Student: What surface does this minibinder cover on its target, a bacterial SRPBCC family protein?
Target sequence: MIRMVKFEISEHINRPVAEVFKYIADPTKLPEWNTIVEEATPSETPVKVGTRVKQRARFLGRKIESTAEVTEHEPDKRFTTKTDRPFPLTISNAFEAEGSGTKLVVMMEGEPGGFFKVGEPILARIAKKQMQAQLDTAKELLEAQVPAER
Starting binder: MSEKEKEDKRRANELFDVYFSLMILLEEIEEDGSNDPEKVIKYFAPLEKQITDPEMRELVVELYIAFKKNKNTKKAFEKLAEILEKFLDEQ

Tutor: It covers a helical stretch of the target from Phe115 to Glu140, greasy at one end and polar at the other, plus neighbouring strands and loops bearing Phe59, Leu60 and Arg62. Binder helix 1 makes most of the contacts, flanked by helices 2 and 4. All structures and binding effects here are computed, with none measured in a laboratory.

Student: Take the binder swaps K9R/A81L. In helix 1, Lys9 meets the target's Ala133, Thr137 and Glu140, while Ala81 in helix 4 only grazes Ile122.

Tutor: Predicted affinity rises, and both swaps carry forward. Arg9 keeps the hydrogen bond to Thr137 and salt bridge to Glu140, adding a bond to the target's Asp136 backbone. Leu81 rests against the target's Gly119 and Ile122. Longer reach could help at either site.

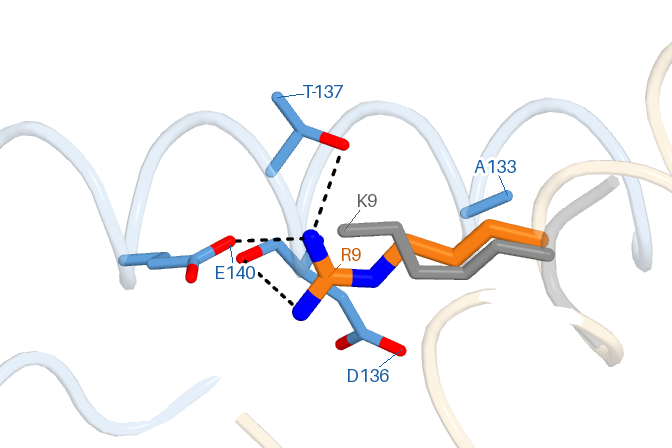
K9R by the target's Ala133, Asp136, Thr137 and Glu140, with the old side chain gray, the new one orange and target residues blue. Here and below, any dashes link polar atoms that lie close in one sampled model; some don't hold up in repeat predictions, and the text doesn't count them.

Student: What about R9H/Y19R? Arg9 holds that polar network, and Tyr19 in helix 1 lies against the target's Phe116, Ile122, Leu123 and Ile126.

Tutor: The variant scores far below the best design so far. No reliable pose emerges, so its contacts are unknown. Histidine may be too short for the network, and arginine would bring charge into a hydrophobic patch.

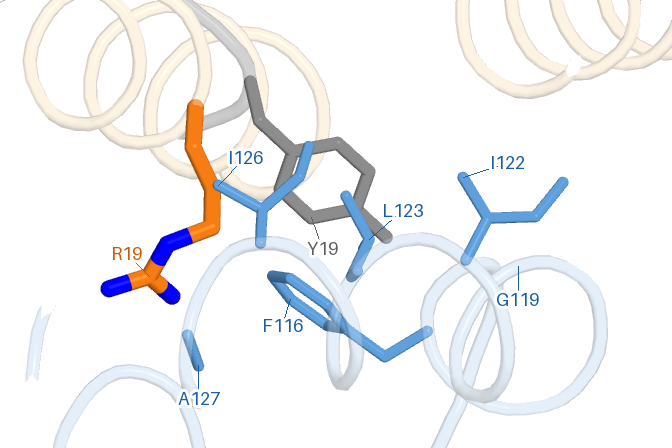
Y19R by the target's Phe116, Ile122, Leu123 and Ile126.

Student: And A12Q/Q50M? Ala12 in helix 1 touches the target's Lys129, and Gln50 in helix 2 touches its Leu60.

Tutor: Predicted affinity falls. Gln12 adds contact with the target's Gln130 and Ile126 backbone, and Met50 stays on Leu60. However, binder Leu88 loses Ile122 and Lys129, and binder Tyr43 loses its hydrogen bond to Arg62. Extra bulk may displace neighbours.

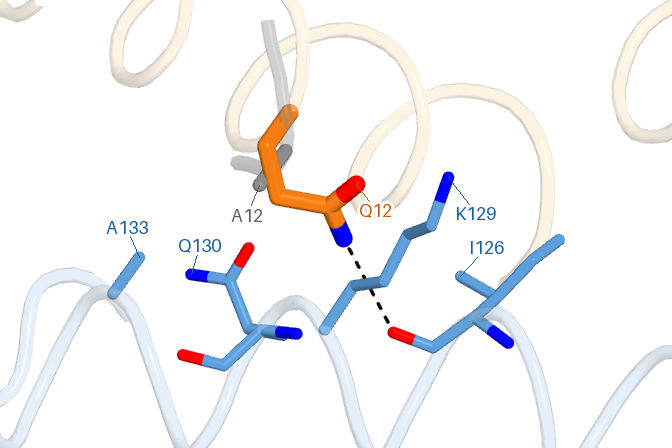
A12Q by the target's Ile126, Lys129, Gln130 and Ala133.

Student: In E28Q/E85V, helix 1's Glu28 starts out paired with the target's Arg62, and helix 4's Glu85 leans on its Ile122.

Tutor: That gives a predicted loss. Val85 still meets Ile122, but neutral Gln28 finds no lasting partner. The missing salt bridge is a plausible cause, though binder Leu81 also leaves the target's Gly119.

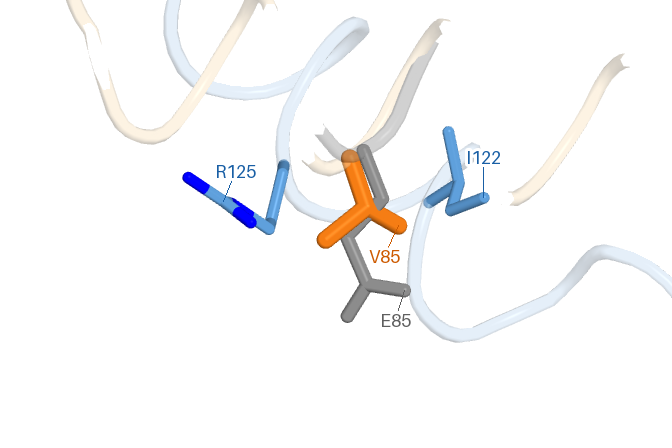
E85V by the target's Ile122 and Arg125.

Student: How does R9M/D89E fare? Arg9 bonds to the target's Asp136, Thr137 and Glu140, and Asp89 in helix 4 forms a salt bridge with its Arg125.

Tutor: Predicted affinity is far lower. Met9 retains only Ala133, and Glu89 hardly reaches Arg125 despite keeping its charge. Losing two salt bridges at once probably accounts for much of the drop.

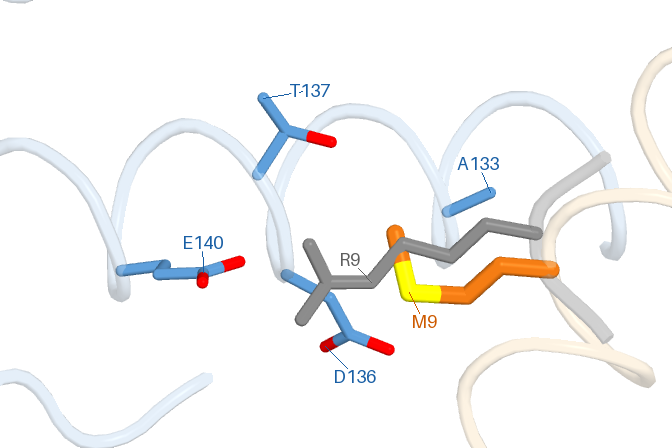
R9M by the target's Ala133, Asp136, Thr137 and Glu140.

Student: Consider A12E/L47M. Ala12 sits against the target's Lys129, and Leu47 in helix 2 against its Leu60.

Tutor: It underperforms in silico. Both new residues keep the same partners, and Glu12 forms no salt bridge with Lys129. The contacts leave this loss unexplained.

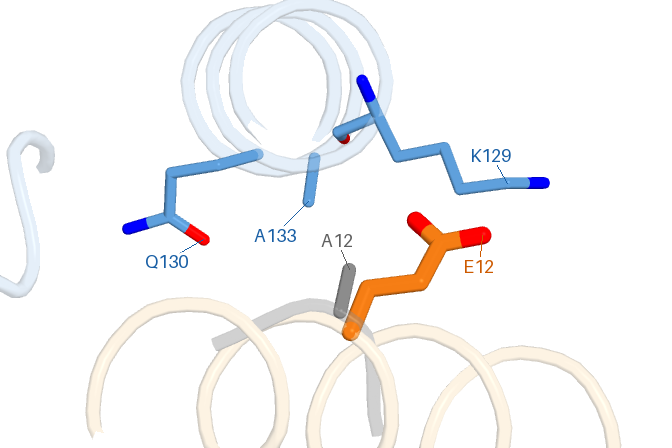
A12E by the target's Lys129, Gln130 and Ala133.

Student: What of F20M/F77L? Phe20 in helix 1 contacts the target's Phe59, Pro86 and Phe116, while Phe77 in helix 4 contacts its Phe115 and Val118.

Tutor: This variant scores above the best design so far and replaces it. Met20 and Leu77 keep those partners, and binder Leu81 gains the target's Val118. Side chains more flexible than rings may let the surfaces settle together, though neither swap can be credited alone.

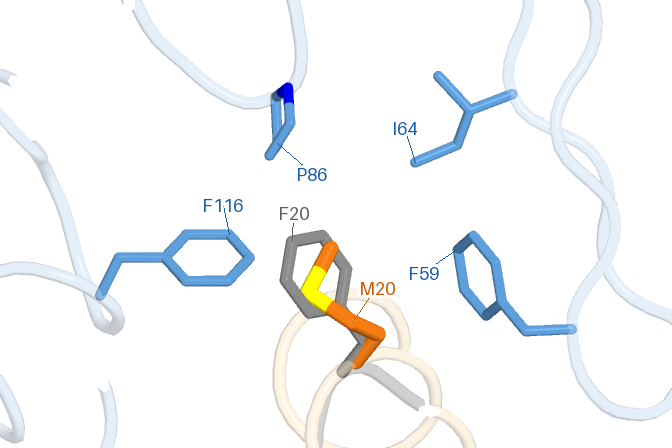
F20M by the target's Phe59, Ile64, Pro86 and Phe116.

Student: M1K/I51F changes two binder loop residues. Met1 just brushes the target's Glu140, and Ile51 its Leu60.

Tutor: Predicted affinity is about the same, so neither swap is kept. Phe51 settles against Leu60, while Lys1 finds no steady partner. Small gains and losses elsewhere may cancel.

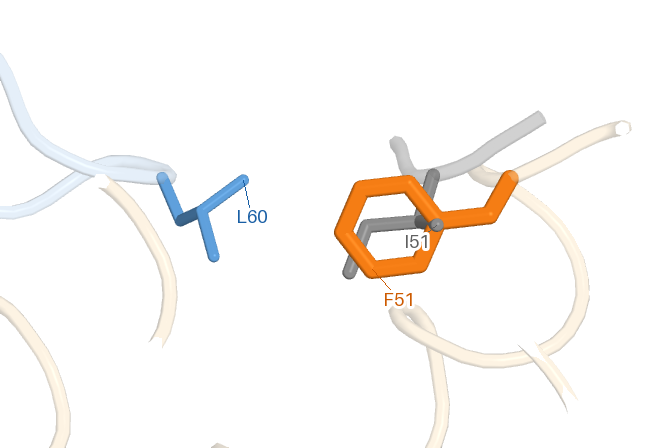
I51F by the target's Leu60.

Student: And A12G/Y43E? Ala12 touches the target's Lys129, while Tyr43 in helix 2 lies against and hydrogen-bonds to its Arg62.

Tutor: The pair brings a predicted loss. Glu43 makes a salt bridge with Arg62, but Gly12 leaves Lys129 and only skims the target's Gln130. Glycine may loosen the helix, and the new charge pair may not repay the lost ring.

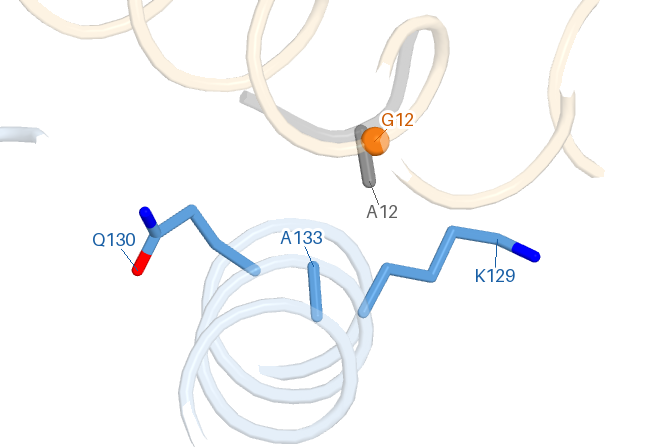
A12G by the target's Lys129, Gln130 and Ala133.

Student: With Y19W/I51A, the outgoing Tyr19 touches the target's Phe116, Leu123 and Ile126, and Ile51 grazes its Leu60.

Tutor: Predicted affinity drops. Trp19 trades Phe116 for Gly119 and Ile122, Ala51 has no stable contact, and binder Ile24 loses the target's Ile64. The larger ring may shift how helix 1 sits.

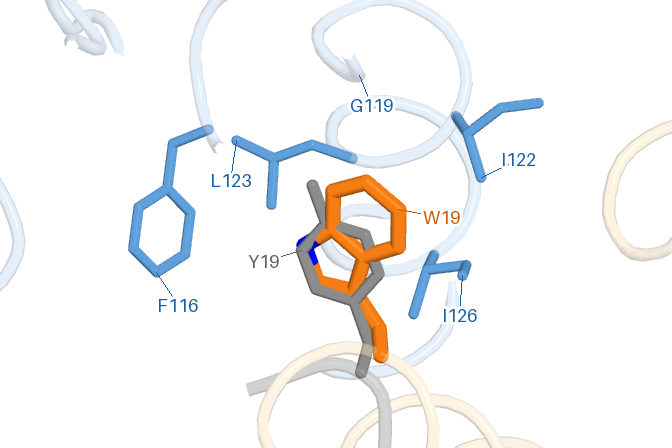
Y19W by the target's Phe116, Gly119, Ile122, Leu123 and Ile126.

Student: What happens with R9Y/L15Q? Arg9 pairs with the target's Glu140 and bonds to Thr137, and Leu15 in helix 1 covers its Ile126.

Tutor: There is a large predicted loss. Tyr9 hydrogen-bonds to the target's Asp136 but gives up Thr137 and Glu140, while polar Gln15 scarcely meets Ile126. Every replacement of Arg9 so far removes its charge, which likely matters, although each comes with another swap.

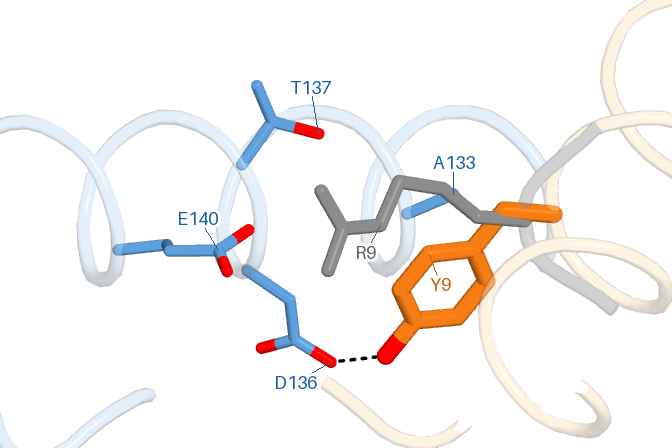
R9Y by the target's Ala133, Asp136, Thr137 and Glu140.

Student: Take E30T/L84F. Glu30 in helix 1 rests on the target's Phe115, and Leu84 in helix 4 on its Ile122.

Tutor: It outperforms the best design so far in silico, and both swaps stay. Thr30 remains on Phe115, and Phe84 moves to Ile126. Binder Glu27 gains a hydrogen bond to the Phe115 backbone, though some packing elsewhere is lost. Less charge beside a ring, or better cover of Ile126, could explain the gain.

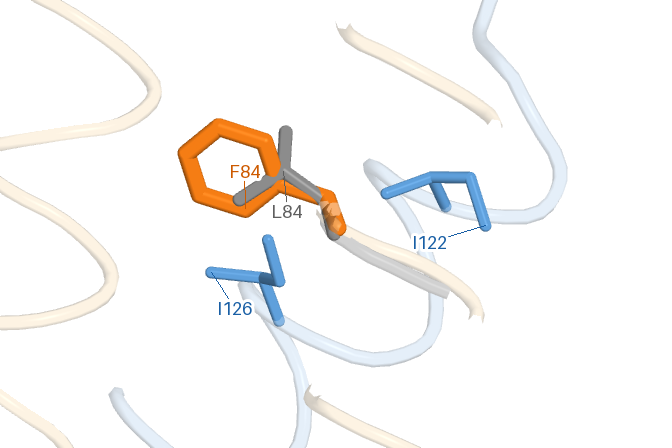
L84F by the target's Ile122 and Ile126.

Student: How about E27D/Y43E? Glu27 in helix 1 has that backbone bond and lies against the target's Phe115, while Tyr43 now has no consistent target contact.

Tutor: Predicted affinity falls sharply. Yet Asp27 keeps both interactions, and Glu43 pairs with the target's Arg62. Binder Asp17 loses Phe59 and binder Phe44 loses Leu60, but the contacts hardly explain so large a drop.

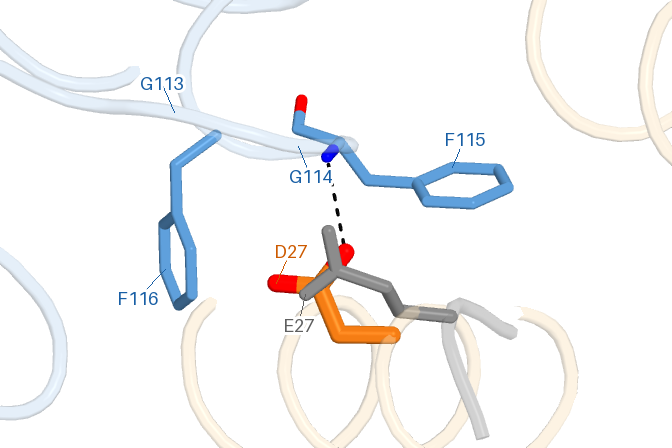
E27D by the target's Gly113, Gly114, Phe115 and Phe116.

Student: In D17Q/Y19F, helix 1's Asp17 starts against the target's Phe59 and Leu60, and Tyr19 against its Ile122, Leu123 and Ile126.

Tutor: This scores below the best design so far. Phe19 keeps those partners, and Gln17 adds the target's Ile36 and a bond to the Leu60 backbone. Binder Gln50 loses its own bond to that backbone and Phe44 leaves Leu60, so Gln17 may merely displace existing contacts.

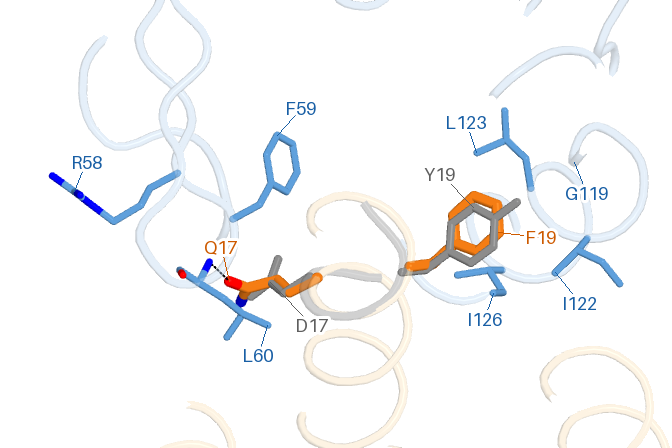
Y19F and D17Q by the target's Phe59, Leu60, Ile122, Leu123 and Ile126.

Student: And Y19F/I51V? Tyr19 sits on the same hydrophobic patch, and Ile51 is at the fringe of the target's Leu60.

Tutor: Predicted affinity is lower. Both replacements keep similar contacts, but binder Ile24, Leu25 and Phe44 lose the target's Phe116, Arg62 and Leu60 respectively. The tyrosine hydroxyl may help position the helix.

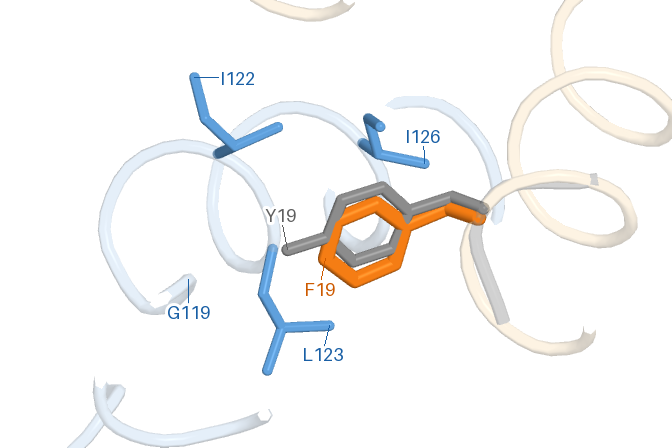
Y19F by the target's Gly119, Ile122, Leu123 and Ile126.

Student: What about Y19F/T73L? Besides Tyr19 on that patch, it changes Thr73 in helix 4, which touches the target's Phe115.

Tutor: It underperforms by a wide margin in silico. Phe19 keeps its partners and Leu73 meets Phe115, but binder Thr30 loses that ring, perhaps through crowding. All the Y19F variants score lower, which suggests the hydroxyl matters without isolating it.

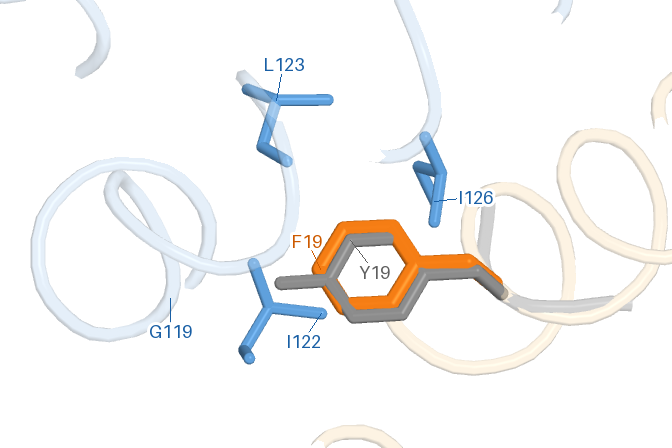
Y19F by the target's Gly119, Ile122, Leu123 and Ile126.

Student: Consider F84W/D89F. Phe84 covers the target's Ile126, and Asp89 pairs with its Arg125.

Tutor: The predicted loss is large. Trp84 leaves Ile126 and only brushes Ile122. Phe89 spreads over the target's Ile122, Arg125 and Lys129, while binder Glu85 takes over the salt bridge. The added bulk may unseat the binder, since contacts with the target's Phe116 and Leu60 also change.

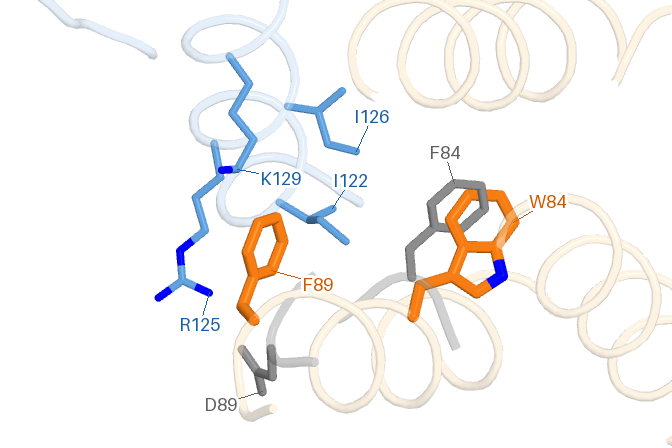
D89F and F84W by the target's Ile122, Arg125, Ile126 and Lys129.

Student: Which design comes out best overall?

Tutor: The one carrying K9R/F20M/E30T/F77L/A81L/L84F. Its predicted affinity is far higher than the starting binder's, and its interface is modelled with confidence.
Final binder: MSEKEKEDRRRANELFDVYMSLMILLEEITEDGSNDPEKVIKYFAPLEKQITDPEMRELVVELYIAFKKNKNTKKALEKLLEIFEKFLDEQ

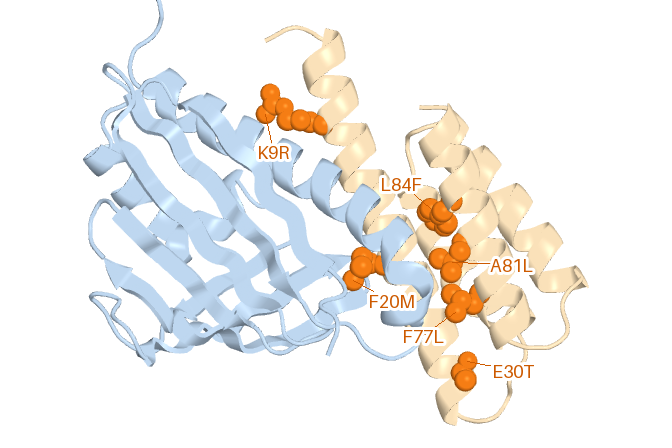
The whole final complex, with the target pale blue, the binder pale orange and side chains that differ from the start as orange spheres.

Student: So what does this target want from a binder?

Tutor: The predictions favor a hydrophobic centre with well-placed charges around it. Binder Leu15, Phe16, Tyr19, Leu81, Phe84 and Leu88 cover the target's helix around Ile122 and Ile126. Binder Met20, Met23, Ile24 and Leu77 meet the target's Phe59, Phe115 and Phe116, while helix 2 covers its Leu60.

Around the edge, they favor Arg9 facing the target's Glu140, Glu28 facing Arg62, Asp89 facing Arg125, and Glu27 at the Phe115 backbone. Alanine suits binder position 12, and threonine suits 30 and 73.

They disfavor removing those salt bridges, replacing Tyr19, shortening Glu27, or putting glutamate at 43 or tryptophan at 84. Because the swaps come in pairs, each preference is an inference, and an added contact alone does not ensure a predicted gain.